# Shaping a minibinder against the molybdopterin synthase sulfur carrier subunit

The target was the molybdopterin synthase sulfur carrier subunit from an Actinomycetes bacterium.

Target sequence: MPTIRIPPILRPEAGNNRQVETGGSTVREALNELVTTYPGLANRIFAGDELPQFLNVFIDGQDVRLFDGLDTAVSPGTTVILLPAVAGGAR

The binder was an 87-residue minibinder that presented two helices to it.

Starting design: SRRALRRRLRRYYGRRFQKFQAKIVRRLRKLTKLREKAVRLKAKSGSKKRKKRLKRLIKRVDRKIDRQFEYYHRGFMKFMRKMAELQ

In silico complex, binder last:
Amino acid sequence: MPTIRIPPILRPEAGNNRQVETGGSTVREALNELVTTYPGLANRIFAGDELPQFLNVFIDGQDVRLFDGLDTAVSPGTTVILLPAVAGGAR
Amino acid sequence: SRRALRRRLRRYYGRRFQKFQAKIVRRLRKLTKLREKAVRLKAKSGSKKRKKRLKRLIKRVDRKIDRQFEYYHRGFMKFMRKMAELQ
Repeated sequence: MPTIRIPPILRPEAGNNRQVETGGSTVREALNELVTTYPGLANRIFAGDELPQFLNVFIDGQDVRLFDGLDTAVSPGTTVILLPAVAGGAR
Repeated sequence: SRRALRRRLRRYYGRRFQKFQAKIVRRLRKLTKLREKAVRLKAKSGSKKRKKRLKRLIKRVDRKIDRQFEYYHRGFMKFMRKMAELQ
């Protein structure tokens, strides 16, 4: 099962868990399961059907936006890192 | 002008934060790769003794990951306060 590491700022909405194991074979599927379990995260994890600008998602140290975004593949043993982001960097 | 100066300072502190984030992300990459390997080896092991040792390693790595998250959180909040000052 993929493991999603929860940053401190999101933990109150994630049952105070430091990490959550989920199913799914893509980032989207894993994050959908997380939000299903913890509905308070919905607007922190998704902006419509996209990732919000204030959240970065890393797999293997790389921002998924540089690849397939939410469609990026995950597998058992994959660690998904959620980090708060600065919106847009430079404007 | 004052507006131009604020834009330059926001870019300066933004670049500093990006370097900080990159450092934390590199550390997290190393820790998560070690964790992922330990999980795979634990799943494949037939030895209770080896599984127990790998479980302890995973716990140690998880604690290190958590320390990096706490460090990042403090740096992120400091940066956000600075950006608010420069609005």

The site centered on the target's hydrophobic strand residues Phe58, Ile81 and Leu83, extended by Pro8, Pro84 and Val86. Its polar features included Asn56, acidic Asp60, and basic Arg5, Arg11 and Arg18.

All structures and binding outcomes here were computed, and none was measured. Substitutions always refer to the binder, and each mutant was built on the best design so far.

## 1. Arg29Ser

Arg29Ser was predicted to weaken binding and was not kept. The arginine had formed a salt bridge and a backbone hydrogen bond with target Asp60. Serine, short and uncharged, only grazed that loop, and binder Glu36 also lost contacts with target Gly77 and Thr79.

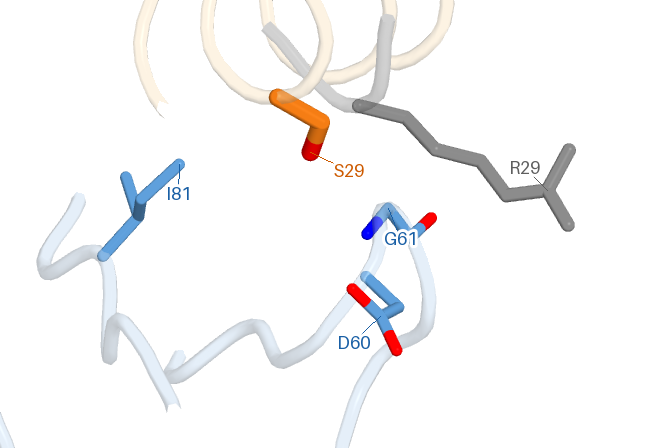
Arg29Ser, with the old side chain gray, the new one orange, and target Asp60, Gly61 and Ile81 blue. Throughout, dashed lines are the polar contacts of just the one model drawn; the description keeps to bonds found in a majority of the models.

## 2. Arg35Pro + Tyr72Trp

Arg35Pro + Tyr72Trp was a large predicted regression. Tryptophan still lay against target Leu83 and Pro84 but lost tyrosine's hydrogen bond to the Pro84 backbone. Proline removed a like charge near target Arg5, yet it tends to disrupt helices, so either substitution could have been responsible.

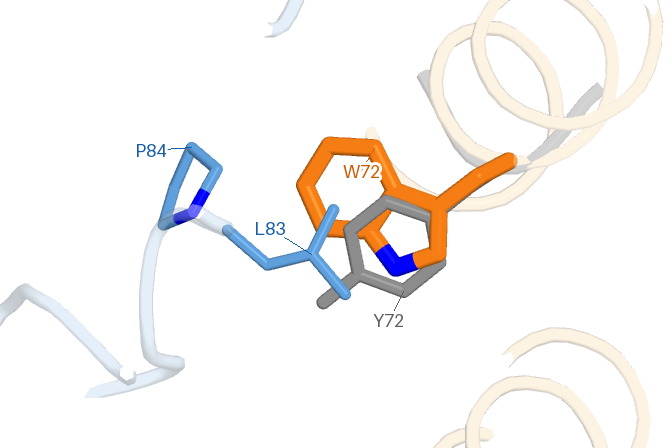
Tyr72Trp beside target Leu83 and Pro84.

## 3. Gln21Lys + Leu34Lys

As modeled, Gln21Lys + Leu34Lys appeared to enhance binding, and both were carried forward. Glutamine had only brushed target Asn56, whereas the longer lysine hydrogen-bonded to it, and binder Leu28 gained packing against target Ile81. Position 34 made no steady contact either way, so Lys21 was the likelier contributor, though it was never tested alone.

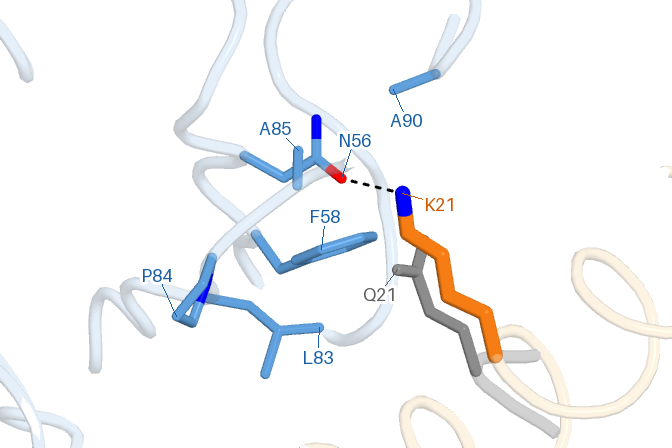
Gln21Lys near target Asn56, Phe58 and Pro84.

## 4. Val25Ala + Glu70Thr

Against the best design so far, the Val25Ala + Glu70Thr mutant's predicted hold was neither firmer nor looser, and it was set aside. Alanine kept target Phe58 but lost Gly61, while threonine gave up a faint touch on target Pro8. New packing by binder Lys21 and Asp66 may have offset contacts lost by binder Phe17 and Tyr72.

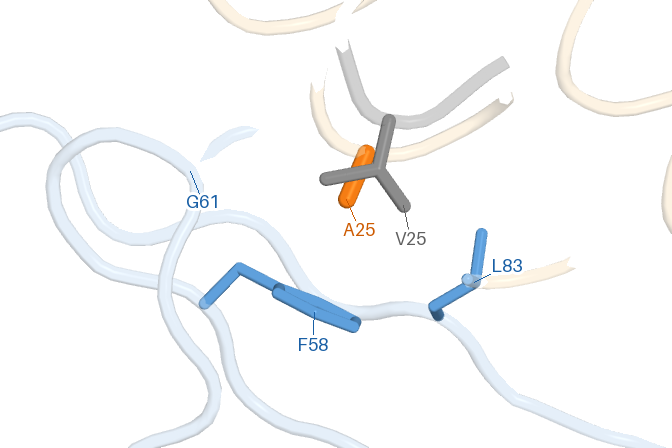
Val25Ala with target Phe58, Gly61 and Leu83.

## 5. Arg56Lys + Phe69Arg

Arg56Lys + Phe69Arg severely hurt predicted binding, and the binder could no longer be placed reliably. Binder Arg56 had made no steady contact, but Phe69 had nestled among target Arg5, Pro7, Pro8, Ile81 and Leu83. A positive charge was probably costly on this largely nonpolar patch, especially beside another arginine.

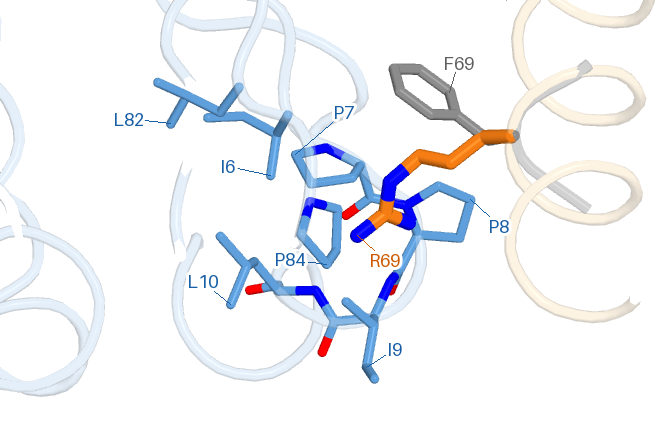
Phe69Arg laid onto the earlier design's pose, near target Ile6, Pro7 and Pro8.

## 6. Phe17Asp

With Phe17Asp, the modeled association deteriorated sharply. The ring had covered target Val86, a hydrophobic contact that the small, charged aspartate did not replace. Binder Lys21 also lost its hydrogen bond to target Asn56, and binder Lys33 its salt bridge to target Asp60.

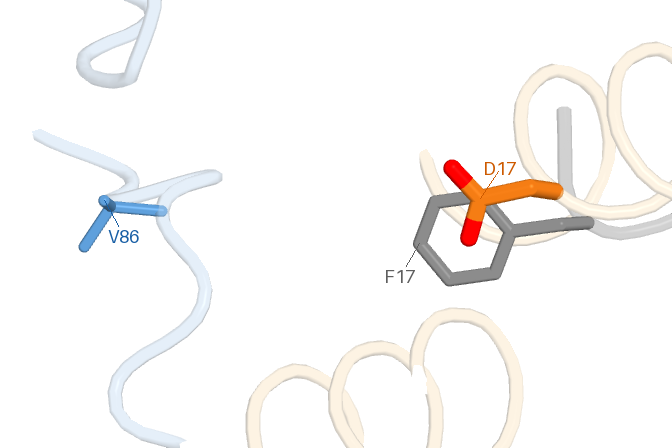
Phe17Asp beside target Val86.

## 7. Gln18Met

Gln18Met was predicted to leave binding about unchanged and was not kept. Glutamine had no steady partner, and methionine only skimmed target Gly89 and Arg91, probably burying too little surface to matter.

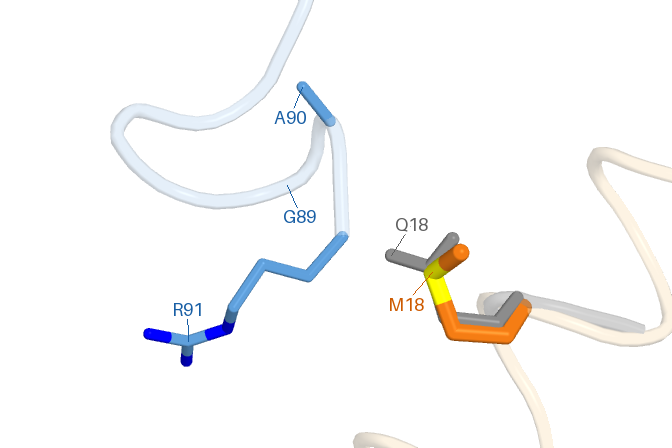
Gln18Met near target Gly89, Ala90 and Arg91.

## 8. Phe69Met

Phe69Met was a predicted improvement and joined the best design so far. Methionine kept the packing against target Arg5, Pro7 and Ile81 while giving up Pro8 and Leu83. Binder Lys21 gained a hydrogen bond to the target Arg91 backbone, and binder Thr32 and Glu36 settled against target Ile81 and Gly77, respectively. A slimmer, flexible side chain may have let the helices seat more comfortably.

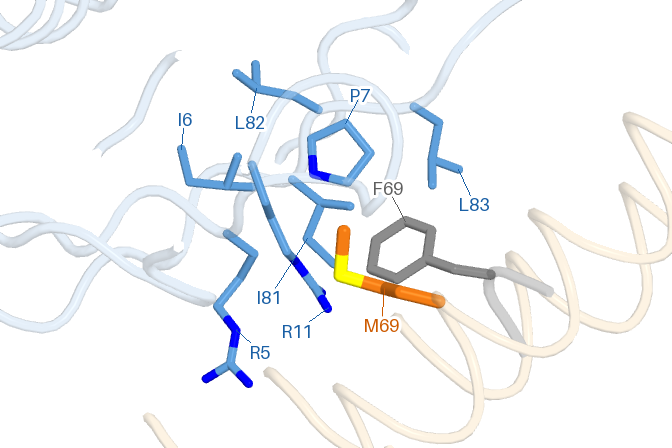
Phe69Met among target Arg5, Pro7, Ile81 and Leu83.

## 9. Phe17Ser + Tyr72Phe

In the model, Phe17Ser + Tyr72Phe appeared to impair binding. Serine lost the contact with target Val86. Phenylalanine rested on target Leu83 and Ala85 but lacked the hydroxyl to bond with the Pro84 backbone. Either loss could explain the result.

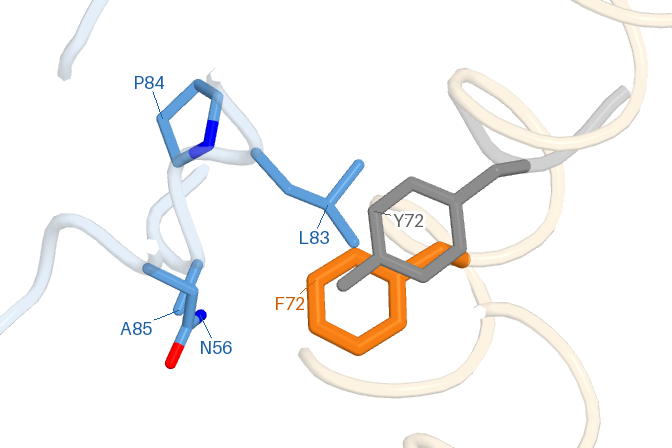
Tyr72Phe with target Leu83, Pro84 and Ala85.

## 10. Met69Arg

The Met69Arg mutant's computed hold was far looser, with no trustworthy bound arrangement. Methionine had lain against target Arg5, Pro7 and Ile81. Here arginine was tested alone, supporting the inference that this patch tolerates a positive charge poorly.

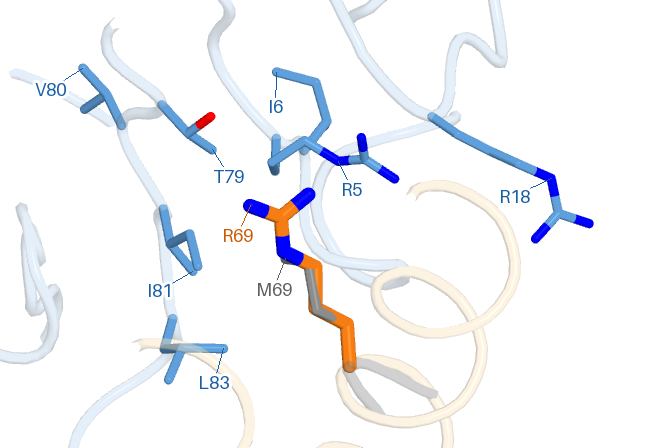
Met69Arg laid onto the earlier design's pose, near target Arg5, Ile81 and Leu83.

## 11. Leu28Ile + Met69Ala

Leu28Ile + Met69Ala greatly hurt predicted binding, and the binder shifted on the target. Isoleucine preserved leucine's contact with target Ile81, but alanine lost methionine's packing and scarcely reached target Pro8 and Leu83. Position 69 probably needed bulk as well as nonpolar character, although the branched isoleucine may have contributed.

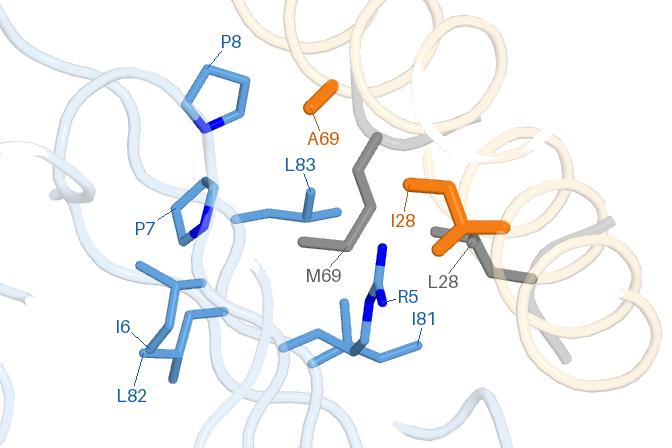
Leu28Ile + Met69Ala with target Pro8, Ile81 and Leu83.

## 12. Phe17Tyr

With Phe17Tyr, the predicted association seemed to hold, and phenylalanine stayed. Either ring covered target Val86, although binder Lys21 lost its bond to target Arg91. Unlike aspartate or serine, tyrosine preserved the broad nonpolar face that apparently mattered here.

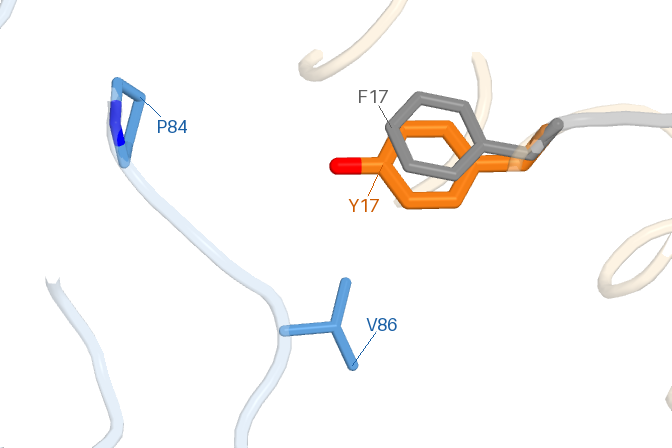
Phe17Tyr beside target Pro84 and Val86.

## 13. Phe79Tyr

Phe79Tyr was predicted to weaken binding. Both rings lay against target Val86, so the contacts did not explain the difference. A hydroxyl tolerated at binder position 17 was unfavorable here, despite the shared partner.

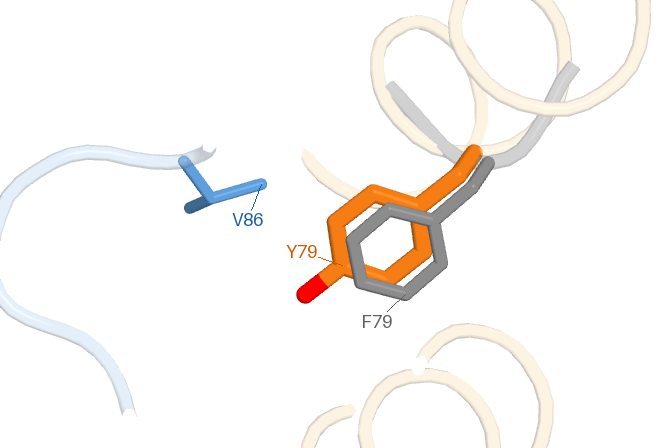
Phe79Tyr beside target Val86.

## 14. Glu36His + Asp62Tyr

Glu36His + Asp62Tyr brought essentially no predicted change and was not kept. Tyrosine still leaned on target Arg5 but traded aspartate's salt bridge and hydrogen bond there for a hydrogen bond to target Thr79. Histidine lost glutamate's bond to the Thr79 backbone, while binder Arg35 gained bonds to target Gly77 and Thr79. These exchanges plausibly canceled out.

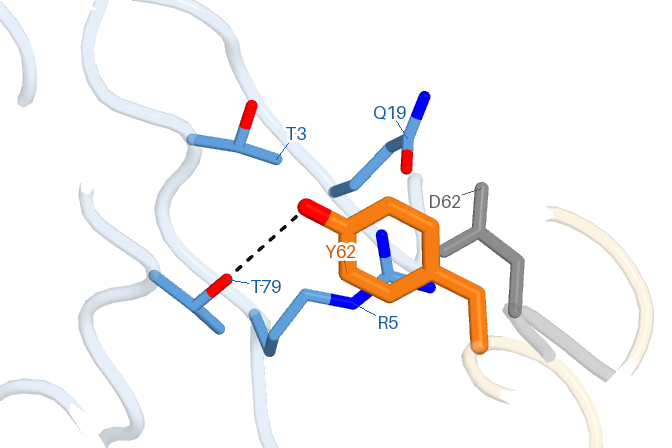
Asp62Tyr with target Thr3, Arg5, Gln19 and Thr79.

## 15. Arg29Tyr + Asp66Trp

As modeled, Arg29Tyr + Asp66Trp left binding unaffected, and neither was retained. Salt bridges to target Asp60 and Arg5 disappeared, but tyrosine lay against target Gly61 and Gln62, and tryptophan against target Arg5, Arg18 and Gln19. Large rings may have replaced charge pairing with packing, which serine at position 29 could not offer.

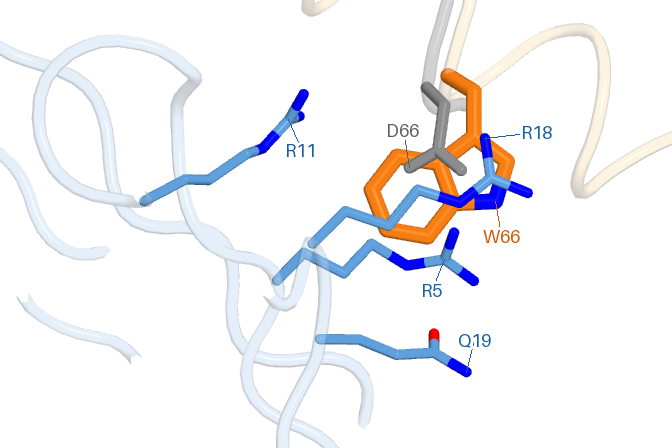
Asp66Trp among target Arg5, Arg11, Arg18 and Gln19.

## 16. Met69Lys + Phe76Ala

The Met69Lys + Phe76Ala mutant's predicted hold was much looser, and no dependable complex emerged. Lysine put a charge where methionine had met target Pro7 and Ile81, while alanine removed a ring that had spanned target Pro84, Ala85 and Val86. Both were plausible causes.

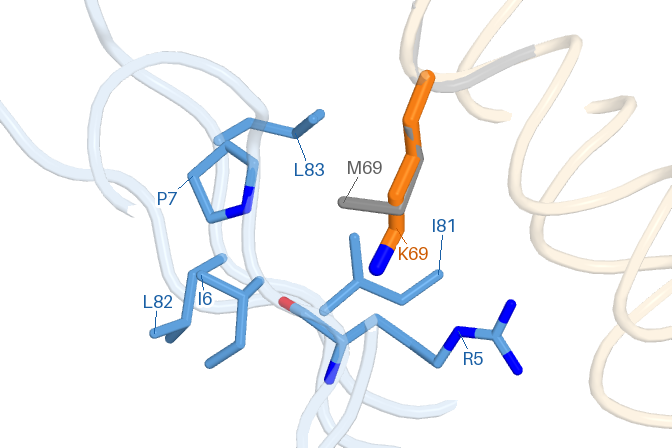
Met69Lys laid onto the earlier design's pose, near target Arg5, Pro7 and Ile81.

## 17. Met69Leu + Tyr71Arg

Met69Leu + Tyr71Arg helped predicted binding, and both were carried forward. Leucine replaced methionine's closer packing with light contacts across target Arg5, Ile6, Pro8, Arg11, Ile81 and Leu83, while position 71 had no steady partner before or after. Binder Val39 gained contact with target Gly77, and binder Glu36 lost its bond to target Thr79. Leucine suits both helices and nonpolar surfaces, but the contacts did not clearly explain the gain or assign it to either substitution.

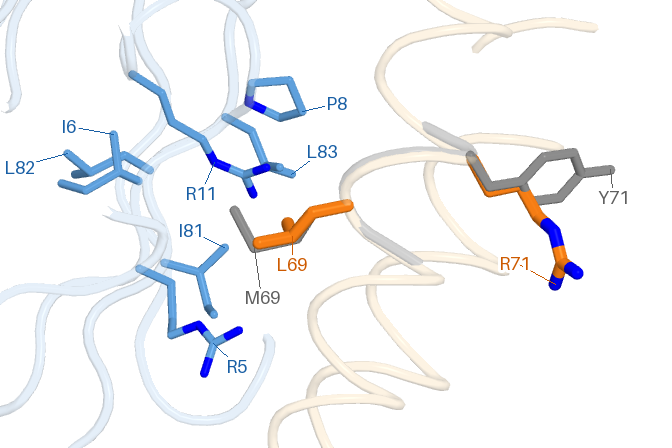
Met69Leu + Tyr71Arg with target Arg5, Pro8, Ile81 and Leu83.

## 18. Gln18Arg + Glu70Met

With Gln18Arg + Glu70Met, the computed association stayed about the same, and the pair was not kept. Arginine lost the packing that glutamine by now made against target Arg91. Methionine exchanged a salt bridge with target Arg11 for nonpolar contact with Pro8, and binder Arg29 regained its bond to the target Asp60 backbone, perhaps balancing the losses.

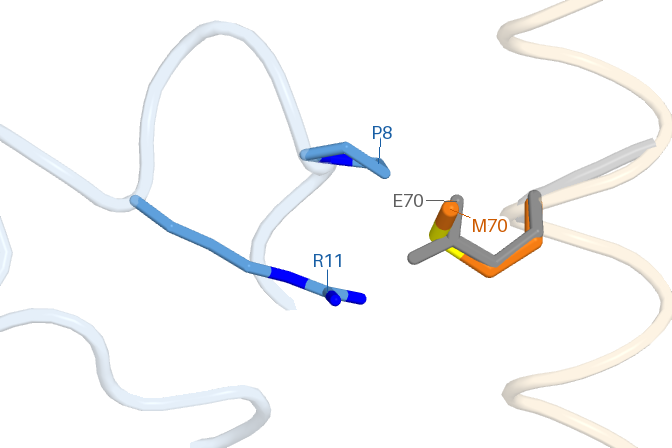
Glu70Met beside target Pro8 and Arg11.

## The final design and what the target wants

The best design overall carried Gln21Lys + Leu34Lys + Phe69Leu + Tyr71Arg. It was predicted to bind far better than the start, with a confidently modeled interface.

Final design: SRRALRRRLRRYYGRRFQKFKAKIVRRLRKLTKKREKAVRLKAKSGSKKRKKRLKRLIKRVDRKIDRQLERYHRGFMKFMRKMAELQ

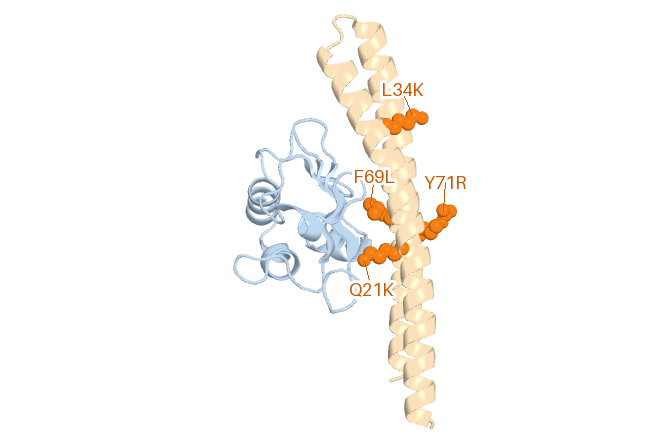
The final complex, with the target pale blue, the binder pale orange, and side chains that differ from the start as orange spheres.

The predictions favored a medium-sized hydrophobic side chain, leucine or methionine, at binder position 69, facing target Ile81 and its neighbors. They also favored aromatic cover for target Pro84 through Val86: phenylalanine or tyrosine at binder position 17, and phenylalanine at 79. Binder Phe76 and the hydrogen-bonding Tyr72 appeared to belong to this group, though each was changed only in a double mutant.

Around that core, the favored design had Lys21 reaching target Asn56 and a large residue at position 29 against the target's Asp60 loop. The acidic binder residues 62, 66 and 70 paired with target arginines, but seemed replaceable when new contacts compensated. The predictions argued against positive charge or a very small side chain at 69, small polar residues at 17 or 29, tyrosine at 79, and probably proline within the first helix.